# Side-chain swaps in a minibinder against a putative pterin-4-alpha-carbinolamine dehydratase

The binder covered a patch near the target's amino terminus, made up of a helix, the loop after it and a stretch of strand. This surface mixed hydrophobic side chains with charged ones and exposed backbone groups. The target was the putative pterin-4-alpha-carbinolamine dehydratase of Candidatus Woesearchaeota archaeon, and the binder was a helical protein of 75 residues.

Target sequence: MMEHLSIKEIHDRLAELEGWEMHGSEIVKDFEFEDSKKAIEFANKVAEEAERQHHHPSINIRYNKVMITLTTHDANGLTYMDFKLARVIEQLV

Starting binder: SQKERLEKGAKMVEGFAKEWRKEFDKESGGNPDDEAAKKRLSAVYIKKITKVLRKQKYTENDIKLLAMYLLELVQ

Co-folded model of the target and the binder:
């Protein structure tokens, strides 16, 4: 994973997701849960998957809301690893 | 759906890129390294596609992504 994706590749992959937006060189999605306990449970599941994939998002928790931010720092942009993790994260909701 | 909106937007961008190429060939006289023509025409076409996308109610974030795609195609 030495090179970031082209804009076309990013666009095509975003089209296959729901609610993720590109912000600069990152993709971001906000998740909302019924309470803070559910939000923390989700965040823990995301962290476990990040360890399994050896790829780590930024996880920001505010009460019942979790914001997930993905980028590949070594590539100075987005790689397929960002989208691979994003797809699994969608299944953890 | 987001997929339908993004696919439609990409087709519009690709259409604008084809128009950009025709104008670039005319302005540059066939010189692929005419960087001044590239800069001028890219600015014109970014304004054109931004206006169209706003009228069709694309979000500012979608517009930014699609504008970046146009620039990638015409660089």
């Amino acid at each position: 994973m030495m090179e970031h994706l082209s804009i076309k590749e990013i666009h095509d992959r975003l089209a296959e997701l729901e609610g993720w937006e590109m912000h600069g060189s990152e993709i971001v999605k906000d998740f909302e849960f019924e309470d803070s306990k559910k939000a923390i449970e989700f965040a823990n599941k995301v962290a476990e998957e990040a360890e399994r994939q050896h790829h780590h998002p930024s996880i920001n928790i505010r009460y019942n809301k979790v914001m997930i931010t993905l980028t590949t720092h070594d590539a100075n942009g987005l790689t397929y690893m960002d989208f691979k993790l994003a797809r699994v994260i969608e299944q953890l909701v | 759906s987001q997929k339908e909106r993004l696919e439609k937007g990409a087709k519009m961008v690709e259409g604008f890129a084809k128009e950009w190429r025709k104008e670039f060939d005319k302005e540059s006289g066939g010189n692929p390294d005419d960087e001044a023509a590239k800069k001028r025409l890219s600015a014109v076409y970014i304004k054109k596609i931004t206006k169209v996308l706003r009228k069709q109610k694309y979000t500012e974030n979608d517009i930014k992504l699609l504008a970046m795609y146009l620039l990638e195609l015409v660089q």

All structures and binding effects described here were computed, and none was measured in an experiment.

At the outset, the binder's first helix lay against target residues His11, Leu14, Ala15 and Glu16. Its third helix ran from the target's strand, around Glu21, to target residues Ser6, Ile7 and Lys8. Each design made one or two swaps in the parent, meaning the best binder so far, and was compared with it.

## Leucine 66 to lysine and glutamate 72 to glutamine

Both swaps fell in the third helix. Leu66 grazed the target's His11, while Glu72 rested against target Ser6 and Ile7 and hydrogen-bonded to the backbone of Ile7 and Lys8. Predicted binding was weaker, and the parent was kept. The variant could not be placed reliably on the target. A carboxylate suits the free backbone NH groups at the start of a helix, so neutralizing it may have hurt, although the lysine could also have contributed.

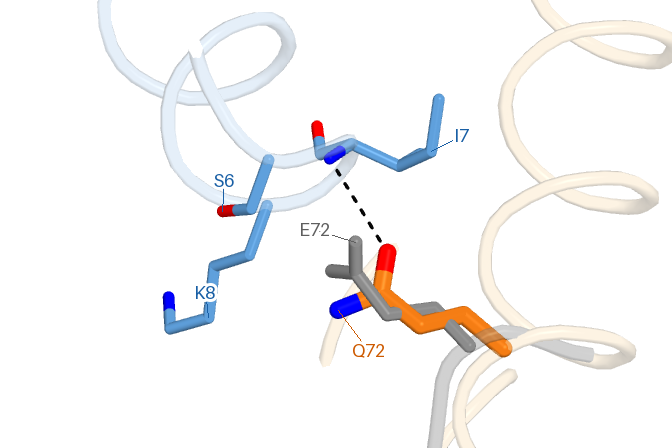
Glutamate 72 to glutamine near target Ser6, Ile7 and Lys8, with the old side chain gray, the new one orange and target residues blue. The close-ups each come from a single predicted structure, whose polar contacts are dashed; the text goes by what most predictions agree on, which may be fewer bonds.

## Leucine 73 to alanine

Leu73, in the third helix, made no lasting contact with the target. Shortening it was predicted to stabilize the complex, and this design became the parent. Ala73 also stayed clear of the target, but the binder's Tyr69 exchanged its contact with target Ile7 for one with His11. Removing bulk a helical turn away may have let the ring settle differently.

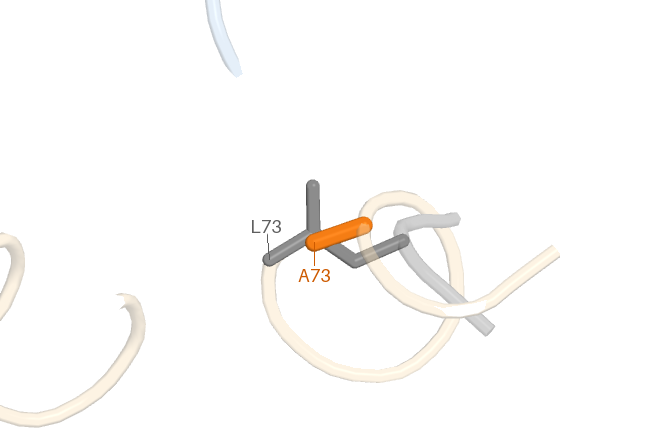
Leucine 73 to alanine, with no target residue close enough to draw.

## Glutamate 7 to aspartate and methionine 12 to isoleucine

In the first helix, Glu7 sat near the like charge of target Glu16, and Met12 had no steady partner on the target. The pair gave stronger predicted binding and was carried forward. Asp7 brushed target His11 and Ala15, while Ile12 remained outside the interface. The shorter acid probably eased repulsion, though its effect was not separated from that of isoleucine.

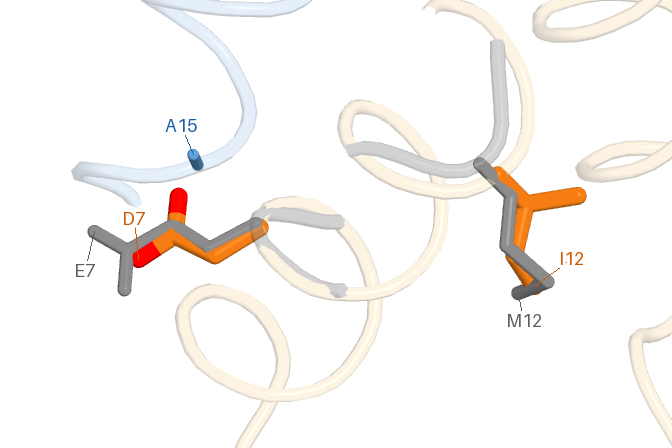
Glutamate 7 to aspartate and methionine 12 to isoleucine, with target Ala15.

## Alanine 10 to threonine and methionine 68 to isoleucine

Ala10, in the first helix, just reached target His11, and Met68, in the third, lay against target Ile7 and Met22. The swaps were predicted to destabilize the complex greatly and were dropped. No dependable bound arrangement emerged. Both new residues branch at the beta carbon, which is awkward in a helix, and isoleucine lacks methionine's flexible reach. Either feature might explain the loss.

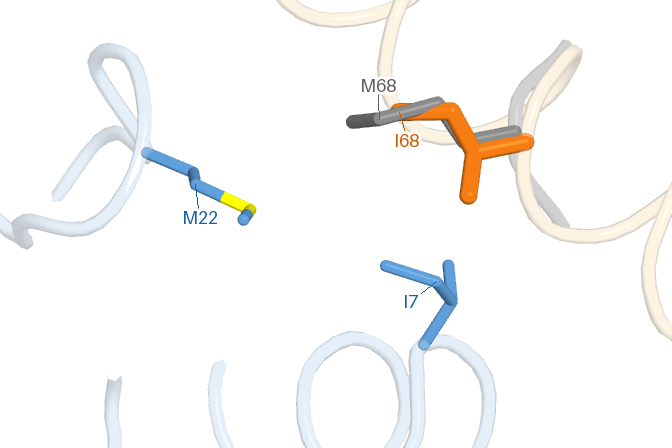
Methionine 68 to isoleucine, overlaid on the parent's pose beside target Ile7 and Met22.

## Tyrosine 69 to arginine and glutamate 72 to arginine

Along the third helix, Tyr69 covered target Lys8 and His11, and Glu72 bonded to the backbone at the start of the target helix. Predicted binding was far weaker, so the parent stood. The variant's position was uncertain. Added positive charge plausibly suited neither the target's Lys8 nor the partial positive charge at that end of its helix.

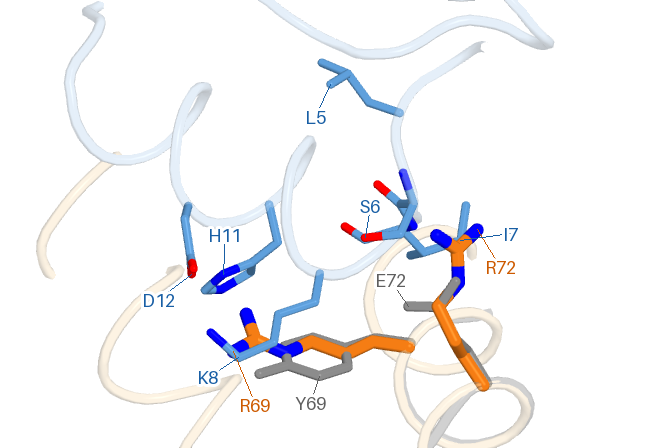
Tyrosine 69 and glutamate 72 each to arginine, overlaid on the parent's pose near target Ser6, Ile7, Lys8 and His11.

## Glutamine 2 to arginine

From the start of the first helix, Gln2 touched target Glu18 and hydrogen-bonded to the backbone of target Leu14, Leu17, Gly19 and Trp20. This single swap made predicted binding much weaker and was not kept. No trustworthy pose was found. Glutamine's amide both donates and accepts hydrogen bonds, and the longer arginine, whose side chain only donates, probably could not match the loop.

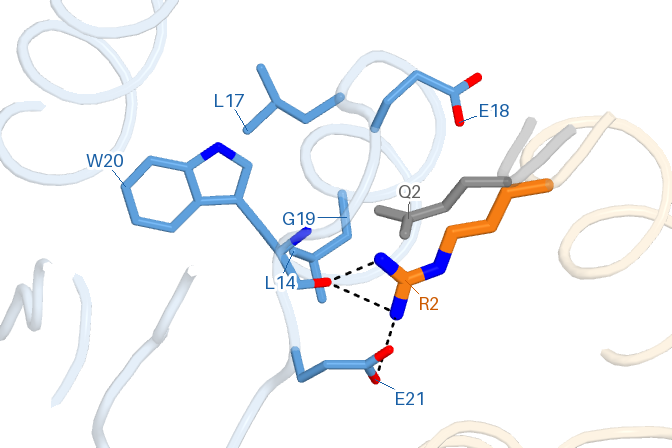
Glutamine 2 to arginine among target Leu14, Leu17, Glu18, Gly19 and Trp20.

## Aspartate 7 to glutamate and asparagine 61 to alanine

Asp7 lightly touched target His11 and Ala15. Asn61, in the third helix, leaned on target Glu21 and hydrogen-bonded to the backbone of Met22. Together the swaps were predicted to destabilize the complex severely, and the parent remained. With no reliable pose, renewed repulsion from target Glu16 could not be distinguished from the loss of a hydrogen bond.

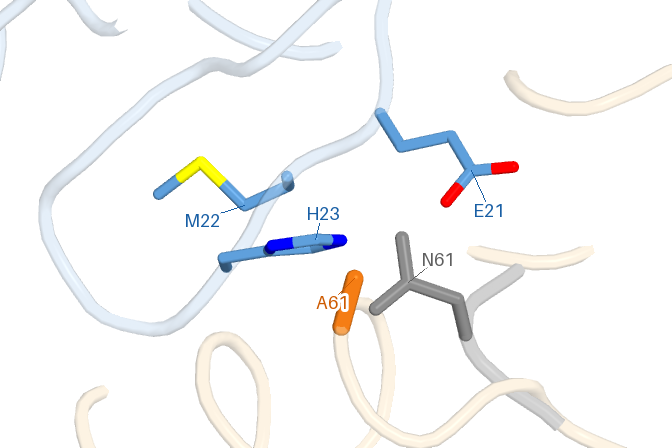
Asparagine 61 to alanine beside target Glu21, Met22 and His23.

## Aspartate 33 to asparagine

Asp33 lay in a binder loop with no regular target contact. Predicted binding was essentially unchanged, and the swap was not adopted. Asn33 made no steady contact either, suggesting that this charge mattered little to the interface.

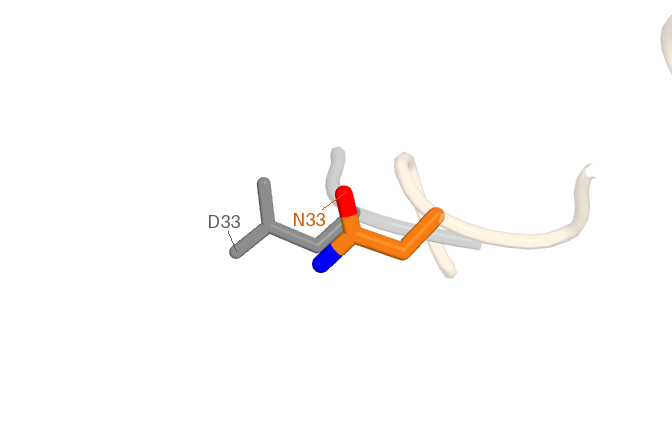
Aspartate 33 to asparagine, with no target residue within drawing range.

## Arginine 54 to lysine and asparagine 61 to alanine

Arg54, in the second helix, had no persistent target contact, whereas Asn61 met target Glu21 and the backbone of Met22. Predicted binding was stronger, and both swaps entered the parent. Lys54 stayed off the target, and Ala61 kept the Glu21 contact without the hydrogen bond. That bond thus appeared dispensable, casting suspicion on glutamate 7 in the earlier pairing. Alanine's preference for helices may have helped, but neither swap was tested alone.

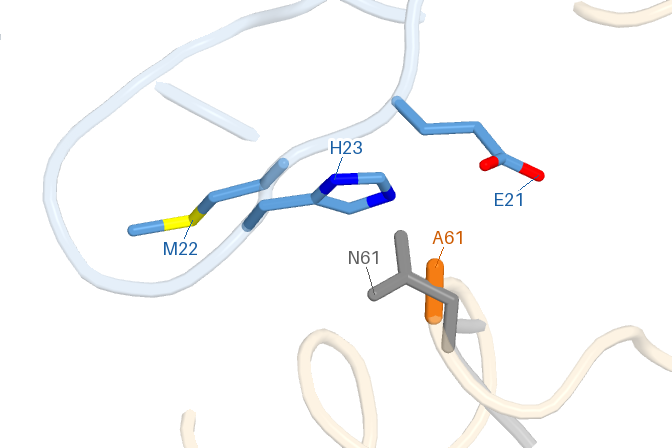
Asparagine 61 to alanine against target strand residues Glu21, Met22 and His23.

## Lysine 3 to methionine and leucine 6 to phenylalanine

In the first helix, Lys3 formed a salt bridge with target Glu16. Leu6 nestled among target His11, Leu14 and Ala15, its backbone hydrogen-bonded to His11. The design had far weaker predicted binding and was set aside. It could not be positioned with confidence. Methionine cannot form the salt bridge, and phenylalanine may have been too bulky for leucine's place.

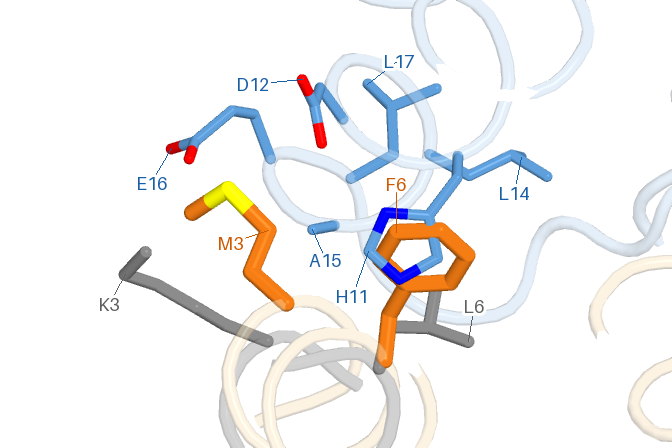
Lysine 3 to methionine and leucine 6 to phenylalanine, overlaid on the parent's pose with target His11, Leu14, Ala15 and Glu16.

## Alanine 61 to tyrosine

Ala61 sat against target Glu21. Tyrosine was predicted to destabilize the complex substantially, so alanine stayed. The ring still touched Glu21, but the binder's Gln2 lost its packing against target Glu18. The added bulk may have shifted the binder, although this small change in contacts did not fully explain so large a loss.

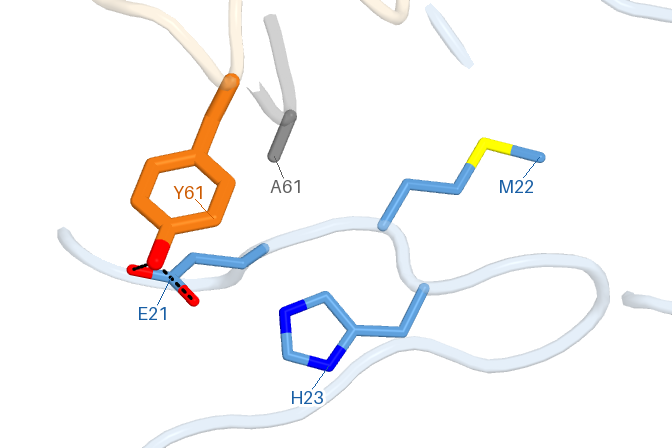
Alanine 61 to tyrosine near target Glu21, Met22 and His23.

## Aspartate 7 to glutamate and lysine 64 to glutamine

Asp7 skimmed target His11 and Ala15, and Lys64, in the third helix, had no stable contact. Predicted binding became much weaker, and neither swap was retained. The bound geometry was unresolved. Glutamate 7 had again accompanied a large loss, consistent with repulsion from target Glu16. Yet the starting binder had accommodated it, so the other swaps may have mattered too.

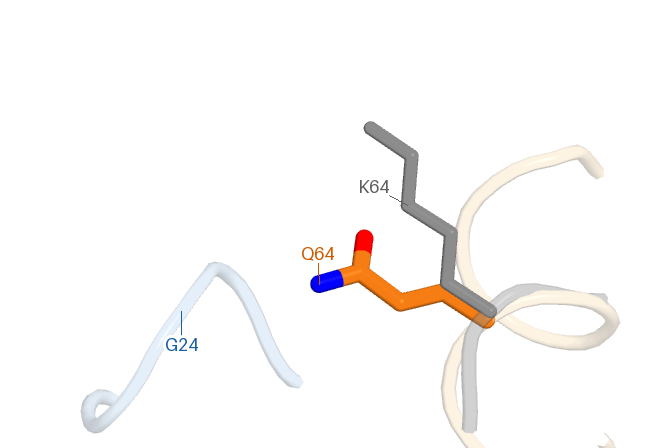
Lysine 64 to glutamine, overlaid on the parent's pose near target Gly24.

## Lysine 3 to arginine and alanine 61 to methionine

Lys3 paired with target Glu16, and Ala61 touched target Glu21. These swaps were predicted to destabilize the complex heavily, leaving the parent in place. No reliable contacts could be read. Since arginine preserved the charge, crowding at position 61 was a plausible cause, as with tyrosine, though arginine's different shape could not be excluded.

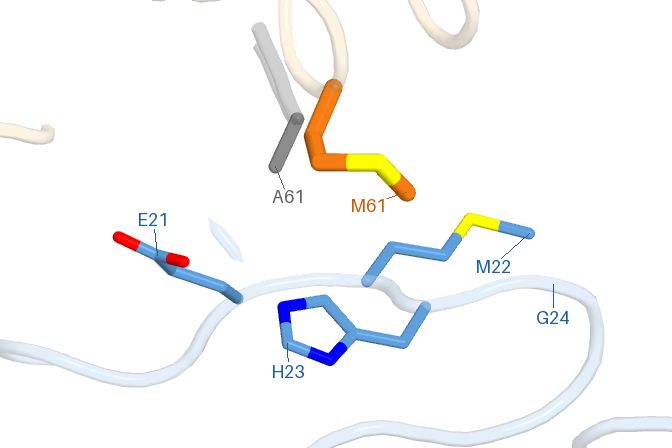
Alanine 61 to methionine alongside target Glu21, Met22, His23 and Gly24.

## Arginine 40 to glutamate and isoleucine 49 to leucine

Neither Arg40 nor Ile49, both in the second helix, consistently touched the target. Predicted binding stayed about the same, and the parent was retained. The new residues were also off the interface, which probably explained why even a charge reversal was tolerated.

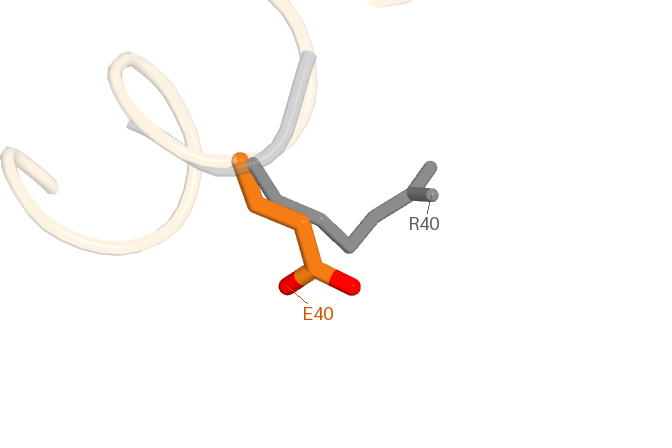
Arginine 40 to glutamate, with no target residue near enough to show.

## Serine 1 to aspartate and alanine 73 to leucine

Ser1, at the binder's tip, grazed target Glu18, while Ala73 had no steady contact. Much weaker predicted binding ruled the pair out. The variant had no well-defined pose. Aspartate may have repelled Glu18, and leucine reversed an earlier favorable swap, so both could have contributed.

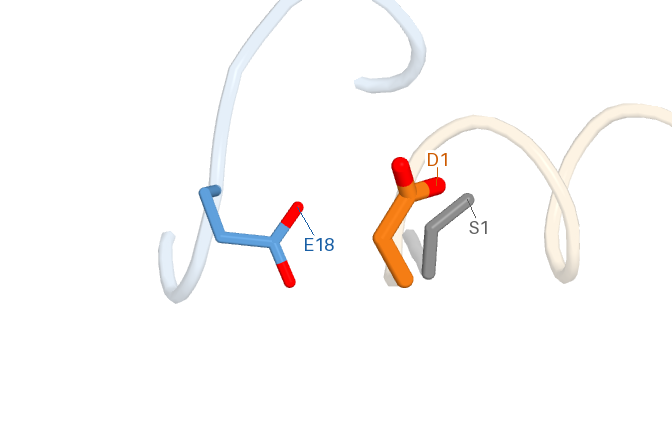
Serine 1 to aspartate, overlaid on the parent's pose next to target Glu18.

## Serine 1 to phenylalanine and methionine 68 to tyrosine

Ser1 lay at the edge of target Glu18, and Met68 rested on target Ile7. The aromatic pair was predicted to destabilize the complex greatly and was discarded. Its placement was uncertain. Tyrosine, like isoleucine before it, may have fitted Ile7 less well than pliable methionine, but each had arrived with a second swap.

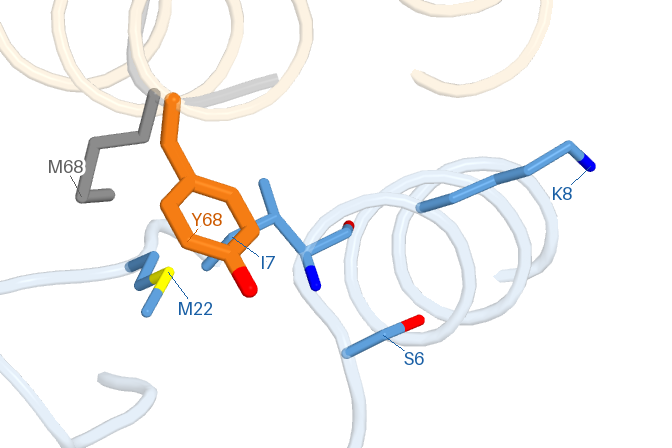
Methionine 68 to tyrosine, overlaid on the parent's pose with target Ser6, Ile7, Lys8 and Met22.

## Lysine 3 to valine

Lys3 supplied the salt bridge to target Glu16. With valine alone, predicted binding was far weaker, so lysine was kept. No convincing pose remained. Loss of the charge pair was the likeliest reason, perhaps compounded by valine's poor fit in helices.

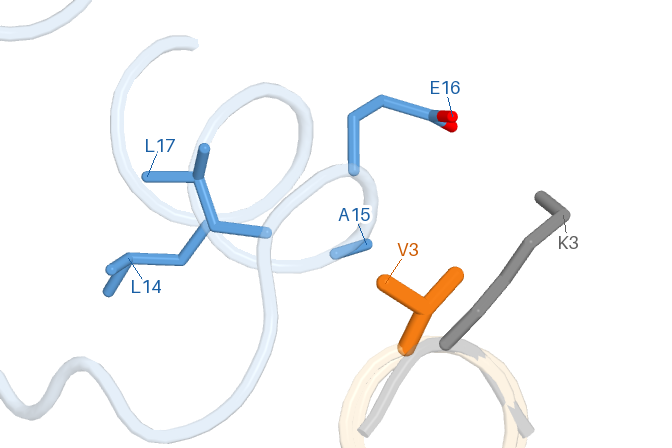
Lysine 3 to valine near target Leu14, Ala15, Glu16 and Leu17.

## Glutamine 2 to aspartate

Gln2 hydrogen-bonded to the backbone of target Leu14, Gly19 and Trp20. It also lay against target Glu18 and bonded to it through its own backbone. Aspartate was predicted to destabilize the complex sharply and was rejected. The variant could not be placed securely. With both a longer base and a shorter acid disfavored, the loop seemed to need glutamine's reach and neutral amide.

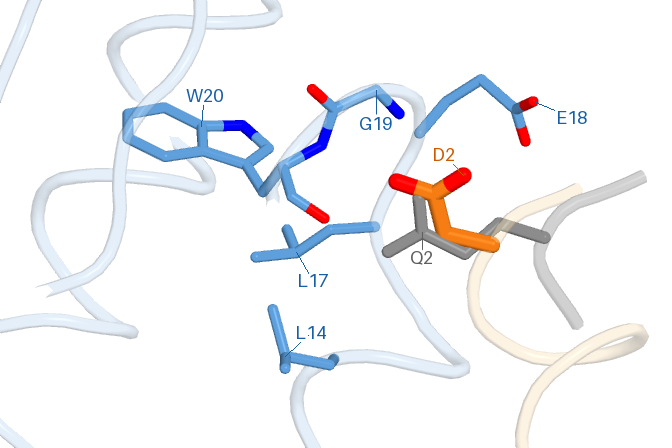
Glutamine 2 to aspartate among target Leu14, Leu17, Glu18, Gly19 and Trp20.

## Alanine 10 to glycine and threonine 59 to serine

Ala10 made glancing contact with target His11, as did Thr59, in the loop before the third helix, with target Glu21. Predicted binding was stronger, and both swaps were kept. Gly10 and Ser59 retained the same light contacts, which left the gain unexplained. Each swap removed a methyl group, possibly allowing a closer fit.

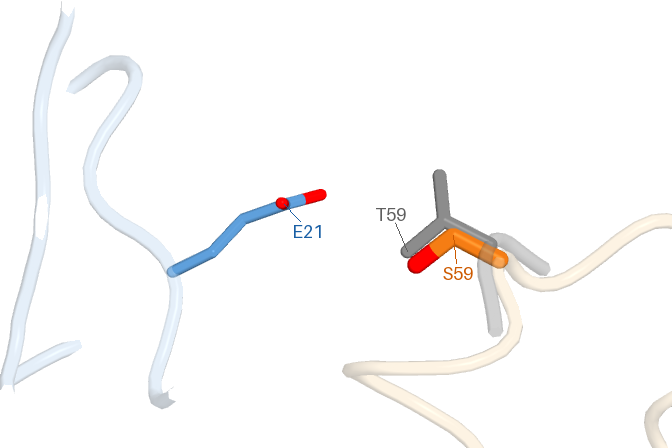
Threonine 59 to serine beside target Glu21.

## The resulting binder

That last design was the best overall, with a confidently modelled interface and far stronger predicted binding than the start. Its accumulated swaps gave it Asp7, Gly10, Ile12, Lys54, Ser59, Ala61 and Ala73.

Final binder: SQKERLDKGGKIVEGFAKEWRKEFDKESGGNPDDEAAKKRLSAVYIKKITKVLKKQKYSEADIKLLAMYLLEAVQ

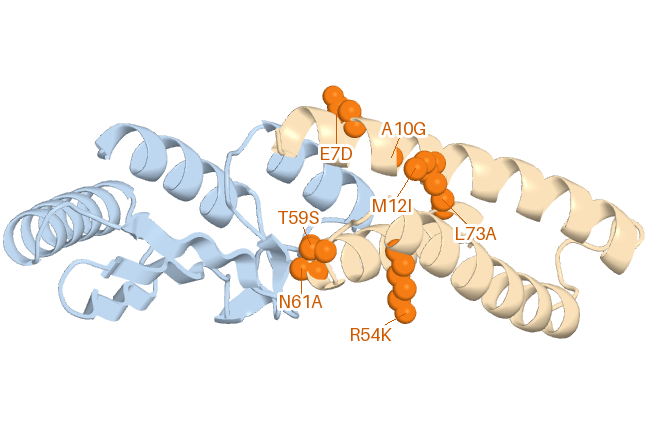
The whole final complex, with the target pale blue, the binder pale orange and side chains that differ from the start as orange spheres.

## What this target wanted from a binder

On the binder's first helix, the predictions favored glutamine at position 2, bonding to the backbone in and around the target's loop, and lysine at position 3, opposite target Glu16. Single swaps supported both choices. Leucine at position 6 supplied hydrophobic packing against target His11, Leu14 and Ala15.

On the third helix, the favored design placed Leu65 on target His11, flexible Met68 on target Ile7 and Met22, aromatic Tyr69 on target Lys8 and His11, and acidic Glu72 at the start of the target helix. The evidence here was less direct, because Leu65 was never varied and the others, like Leu6, changed only in pairs.

Around these anchors, the predictions favored small side chains: alanine at 73 and, within paired swaps, aspartate at 7, glycine at 10, serine at 59 and alanine at 61. They argued against bulk at 61 and, less certainly, against a longer acid at 7, arginines at 69 and 72, and aromatic rings at 6 or 68. Every predicted gain left the main anchors intact and included the trimming of a side chain near them.